The target is a DUF600 family protein from Enterobacterales.

Target sequence: MSLDDKIYAEIGQLLFNAAPDDAKKIIMDAQLSLDGNCCQFKYNYINDSNDKHWFLPEDGLTDHKLRELLVSLRQFFVENIHSEQPPHWSGCIVTVDVEKMKLNVDFKYED

Starting binder sequence: NGDPPLMAFDVLVGLVRNEPAKFRRLARFFKENPEELQKLIDHVRKEYGDDEVIAKIKKIVAEQ

Structure prediction before any mutation:
């Protein structure tokens, strides 16, 4: 498992543990500041009836842990991606599919 | 890039031992994917040698 796969797995675990027990999909919309010191989070889940609801993690440290993971992931891109495209994504949308045990990440970039 | 994993097998073992209701939320995946269930069982046998955990995994999955 690559280093970035370990980071993704930890994000998935935090979201799975934070979401309500009836969540079948979990959606995290994150906006990470350039210096990494601030991250705005929006959390939603989809239940068995396909209703979408927002939620807040009960553990107050979840946002902090997720921000630290996103900072580490962005640093991984800086250190390990050898392309002309800058590794300066400004945020991401993470989708956890509980039924398929899969995680997807769509990165956001600013012009 | 391949698809990143949701959880490592060692994390799943912790759920079976300490939070089985959370593992139950994932048990349908293993019921529907018997090769993945066998990989989890083989992992537990090799790394933990814990037949009680294996039996609990099989029981929870069979209940789905």

All structures and binding effects described here are computed predictions, not measurements.

Does the P5E+R25K mutant lose or gain affinity relative to the starting binder?

Result: It is predicted to lose affinity. The binder's P5 only grazes the target, but R25, in the second helix, lies against target F16, forms a salt bridge with D21 and hydrogen-bonds to the backbone of D21 and A23. The mutant cannot be placed reliably. Lysine keeps the charge without arginine's broad hydrogen-bonding group, though replacing the rigid proline could also be responsible.

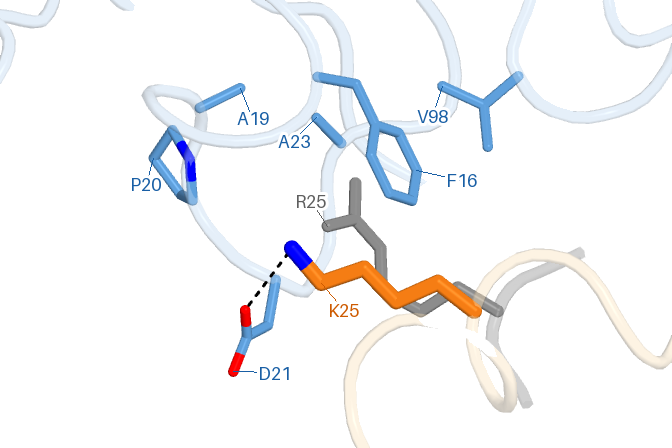
R25K near target F16, D21 and A23, with the old side chain gray, the new one orange and target residues blue. The close-ups each come from a single predicted structure, whose polar contacts are dashed; the discussion ignores those that don't recur across predictions.

What does K22W+R25K+F29W do to the binder's affinity for the target?

Result: It lowers the predicted affinity. In the starting binder, K22 touches target F16 and hydrogen-bonds to N17, while binder F29 rests on target K100 and M101. Two bulky tryptophans may crowd this face of the second helix, but there is no dependable bound structure to check.

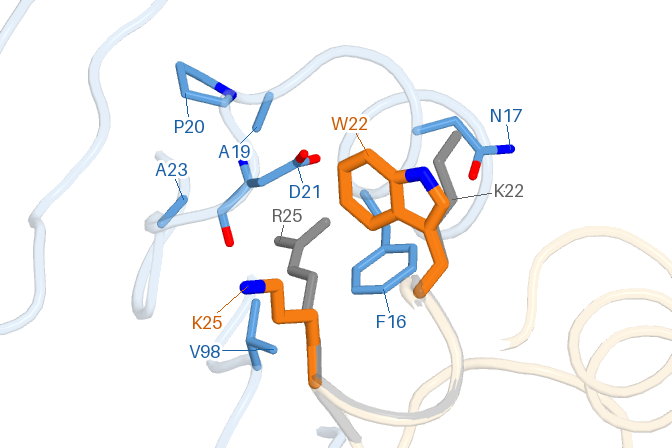
R25K and K22W, laid onto the earlier design's pose, near target F16, N17 and D21.

Good or bad for binding: L6Y+L26Y+F29Y?

Result: Bad, according to the prediction. All three original side chains touch target M101, with L6 also reaching the target's G12 and V96, and L26 its F16. How the mutant would sit is uncertain. Tyrosines add bulk and hydroxyl groups, which may suit this largely nonpolar patch poorly.

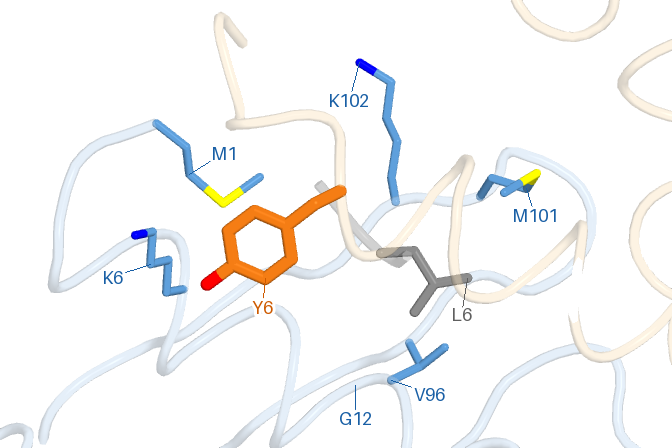
L6Y, laid onto the earlier design's pose, near target G12, V96 and M101.

Is affinity lost or gained with L15V+R25G?

Result: Predicted affinity is lost, and no clear binding arrangement emerges. Binder L15 only brushes target F16, whereas R25 engages both F16 and D21 on the target. Glycine removes that side chain entirely, and both glycine and valine favor helices less than the residues they replace, so the binder's shape may also suffer.

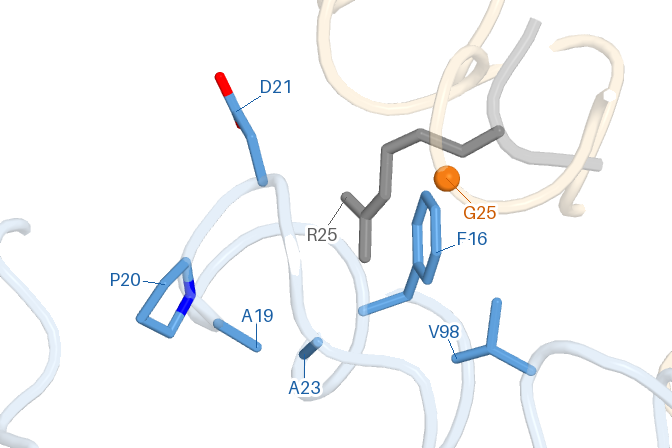
R25G beside target F16, D21 and A23.

What does D3N+L6R do to affinity?

Result: Computed affinity falls, so the starting binder remains the best design so far. Both mutations lie in the binder's opening loop. Asparagine lacks the charge for D3's salt bridge with target K102, and arginine brings a charge where L6 meets target V96 and M101. Either could hurt, and the mutant's placement is too uncertain to say more.

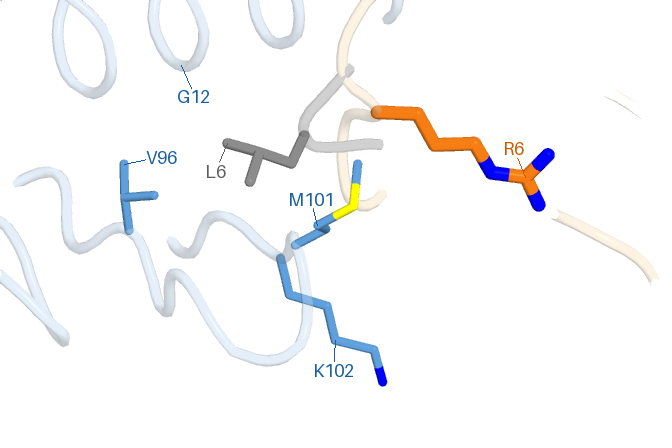
L6R beside target G12, V96, M101 and K102.

Is P4R+A8S+F9Y good or bad for binding?

Result: Good, with a large predicted gain, and all three mutations are carried forward. Binder P4 rested on target Y8 and L103. R4 keeps the Y8 contact, adds a salt bridge with target D5 and forms a backbone-to-backbone hydrogen bond with L103. Binder L6 gains a similar bond with target M101, while R25 loses its bond to target A23.

Positions 8 and 9 have no lasting target contact before or after. That makes R4, with a charge and a backbone NH that proline lacks, the likeliest contributor, although it is not tested alone.

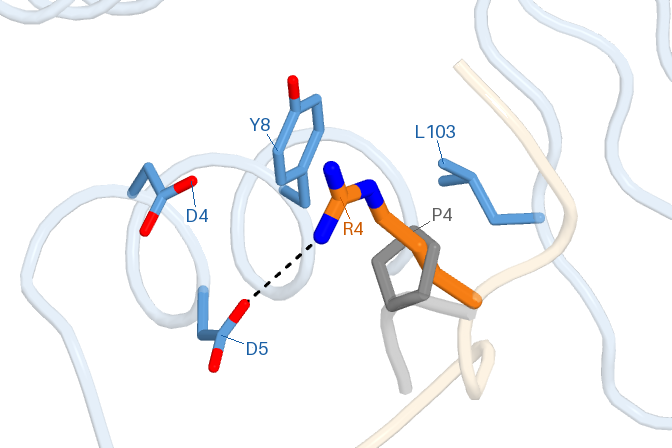
P4R among target D4, D5, Y8 and L103.

Does P5Y+K22Q+R25E lose or gain affinity relative to the best design so far?

Result: It loses a great deal of predicted affinity and has no trustworthy bound pose. Binder P5 hardly meets the target, but K22 bonds to target N17 and R25 pairs with target D21. Removing both positive charges and putting glutamate near that aspartate plausibly turns attraction into repulsion.

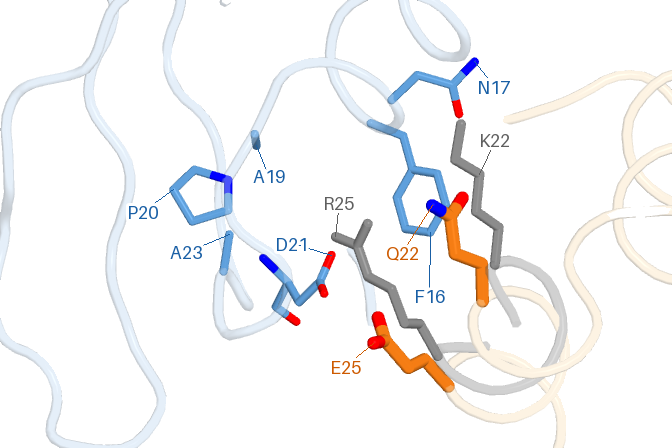
R25E and K22Q near target F16, N17 and D21.

What effect does D3G+L12R have on affinity?

Result: It lowers the modelled affinity. Binder D3 hydrogen-bonds to target N104 in the best design so far, whereas glycine only skims the surface. In the first helix, R12 still touches target M101 as leucine did, but a charge may be less welcome beside methionine. Binder M7 also reaches M101, and K22 loses its bond to target N17.

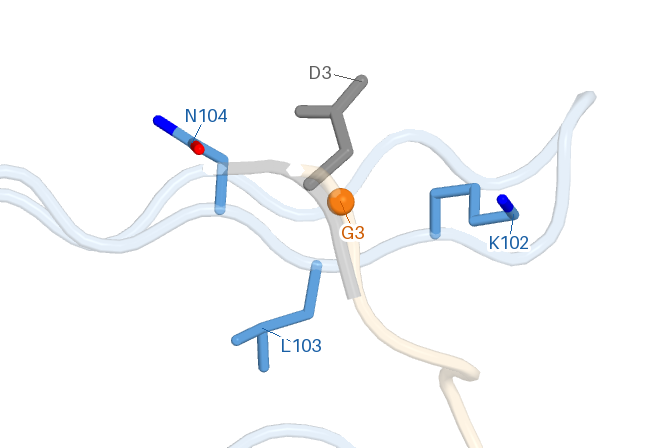
D3G beside target K102, L103 and N104.

Good or bad for binding: Y9F+V11P?

Result: Good, by a wide predicted margin, and both mutations are kept. Position 9 returns to phenylalanine, still without steady target contact, and P11 touches target Q13 as valine did. The differences appear elsewhere: binder M7 meets target Q13, L15 settles onto target F16, and K22 shifts its hydrogen bond to the backbone of target N17. Proline early in the first helix may adjust how the binder sits, though the mutated residues' own contacts do not explain the gain.

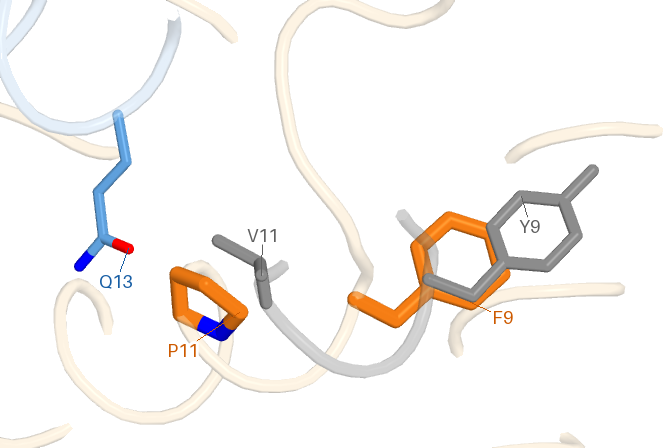
V11P and Y9F with target Q13.

Does the L26V+F29D mutant lose or gain affinity?

Result: It loses heavily in the prediction. V26 still touches target F16 and M101, and D29 still touches target K100 and M101, so the contact partners alone do not account for it. Probably the smaller side chains cover this nonpolar surface less well, and aspartate may pay a price for being partly buried.

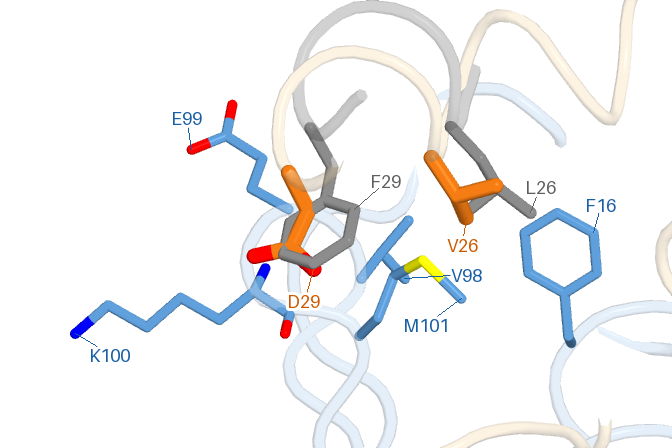
L26V and F29D near target F16, K100 and M101.

What does K22V+R25W do to the binder's affinity?

Result: It sharply lowers the expected affinity, leaving no reliable picture of the complex. Binder K22 and R25 both touch target F16 while bonding to the target backbone, K22 at N17 and R25 at D21 and A23. Valine's side chain cannot make such bonds, and tryptophan may be too bulky here.

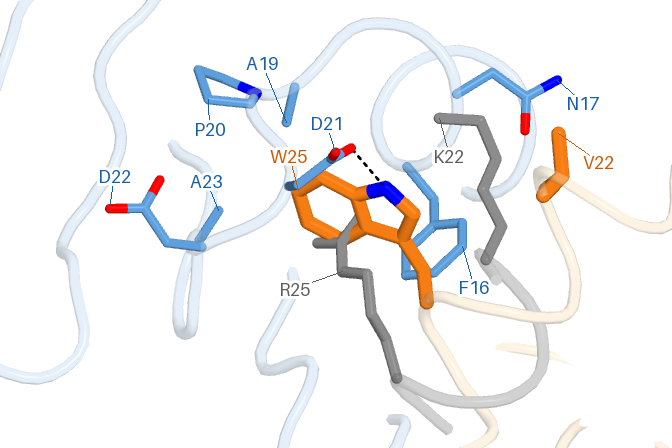
R25W and K22V near target F16, N17, D21 and A23.

Is P11H+R25V good or bad for binding?

Result: Good, as computed, and this mutant becomes the best design so far. Where P11 touched only target Q13, H11 also reaches A9 and E10 on that helix and hydrogen-bonds to E10. V25 gives up arginine's bonds to the target backbone but stays against F16 and D21. Meanwhile, binder K22 gains bonds to the backbone of target F16 and A19, which may compensate. Arginine at 25 is therefore dispensable in this setting, though neither mutation can be credited alone.

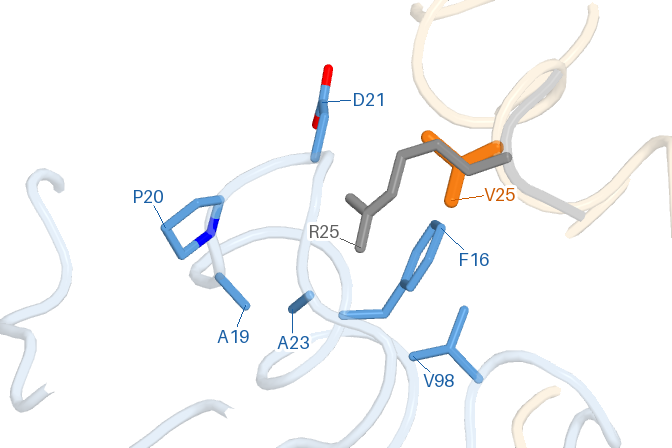
R25V beside target F16, A19 and D21.

Is affinity lost or gained with L6F+F29Y?

Result: Much of the predicted affinity is lost. F6 keeps leucine's neighbors, but the backbone bond with target M101 gives way to one with Q13. Binder H11 also bonds to Q13 and lets go of target A9 and E10. Y29 retains phenylalanine's partners. The larger ring at 6 may displace the loop, although a cost from the hydroxyl at 29 cannot be excluded.

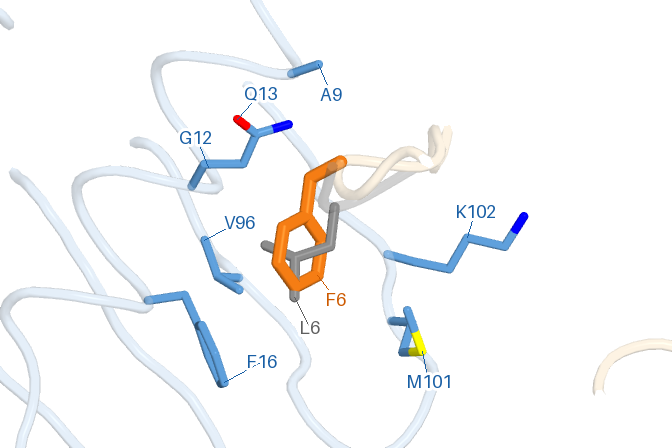
L6F among target G12, Q13, F16, V96 and M101.

How does P5M+V25Y affect affinity?

Result: It lowers the computed affinity. M5 lies against target M101 and K102, where proline made only glancing contact with the target, and binder D3 bonds to target N104. However, Y25 keeps only D21 of valine's target partners, and binder K22 loses its bonds to the backbone of target F16 and N17. The disturbance around F16 seems to outweigh the added loop contacts.

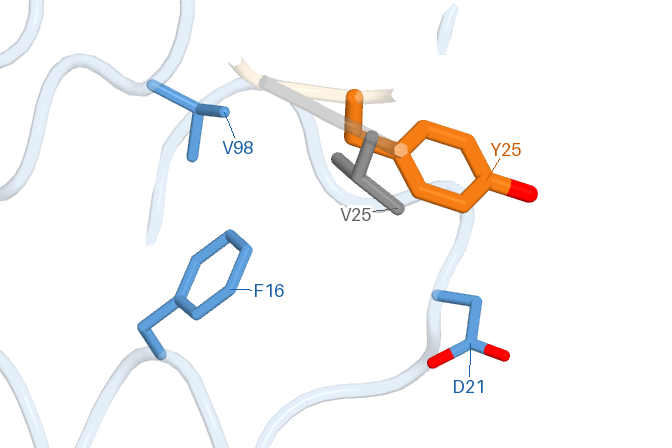
V25Y near target F16, D21 and V98.

Good or bad for binding: D3T+L15Y?

Result: Neither, as predicted binding is about the same, and the mutations are not kept. T3 touches target K102 as aspartate did. Y15 retains leucine's contact with target F16 and adds hydrogen bonds to Q13 and N17, and binder H11 also bonds to Q13. Yet binder K22 loses its bonds to the backbone of target N17 and A19, so gains and losses may cancel.

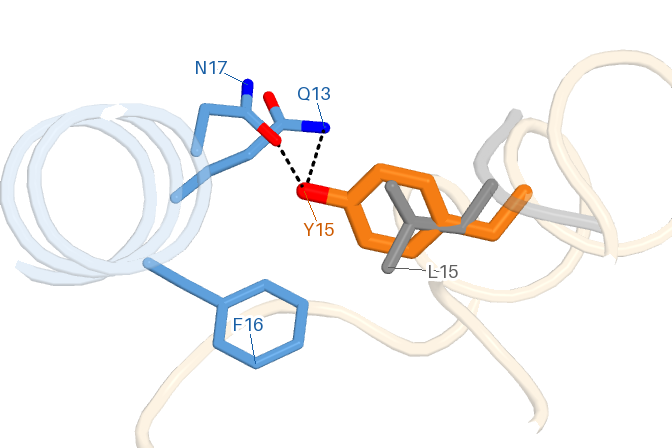
L15Y beside target Q13, F16 and N17.

Does L6V+L15R lose or gain affinity relative to the best design so far?

Result: It suffers a large predicted loss and cannot be positioned with confidence. Valine may be too short to fill the space that binder L6 occupies among target G12, F16, V96 and M101. Arginine also introduces a charge where L15 lay against target F16, so either mutation could be at fault.

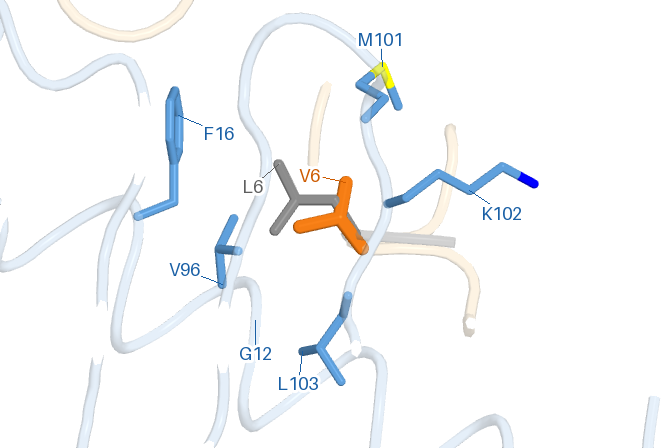
L6V among target G12, F16, V96 and M101.

The best design overall is the one reached with P11H+R25V. It differs from the starting binder by P4R+A8S+V11H+R25V and is predicted to bind far better, with a confidently modelled interface.

Final sequence: NGDRPLMSFDHLVGLVRNEPAKFRVLARFFKENPEELQKLIDHVRKEYGDDEVIAKIKKIVAEQ

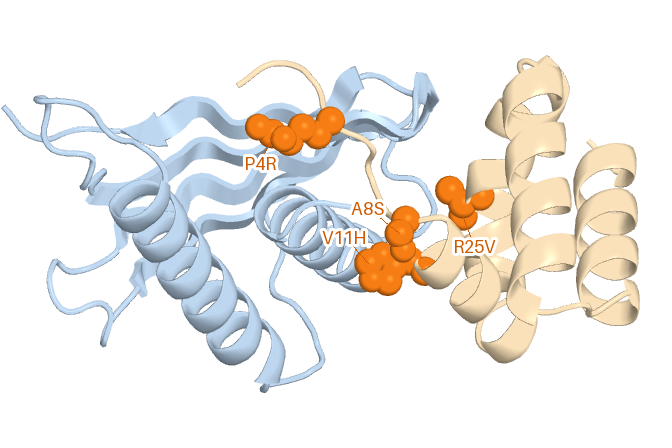
The whole final complex, with the target pale blue, the binder pale orange and side chains that differ from the start as orange spheres.

For this target, the predictions favor nonpolar cover over its F16 and M101. The binder supplies this with L6 and M7 in the loop, L12 and L15 in the first helix, and L26, F29 and F30 in the second. Leucine at 6 and 26 and phenylalanine at 29 look worth preserving, since every mutant replacing them fares worse, though always with other mutations present.

Around that core, the favored binder pairs its loop backbone with target M101 and L103 and offers well-placed polar groups: arginine at 4 for target D5, histidine at 11 for target E10, and lysine at 22 for target D21 and the nearby backbone. Alongside H11, a compact valine suffices at 25.

The predictions argue against new charges in the nonpolar core, larger or smaller replacements for L6, and acidic or bulky aromatic residues at 25. They also suggest that extra contacts bring little when the binder's K22 loses hydrogen bonds in exchange.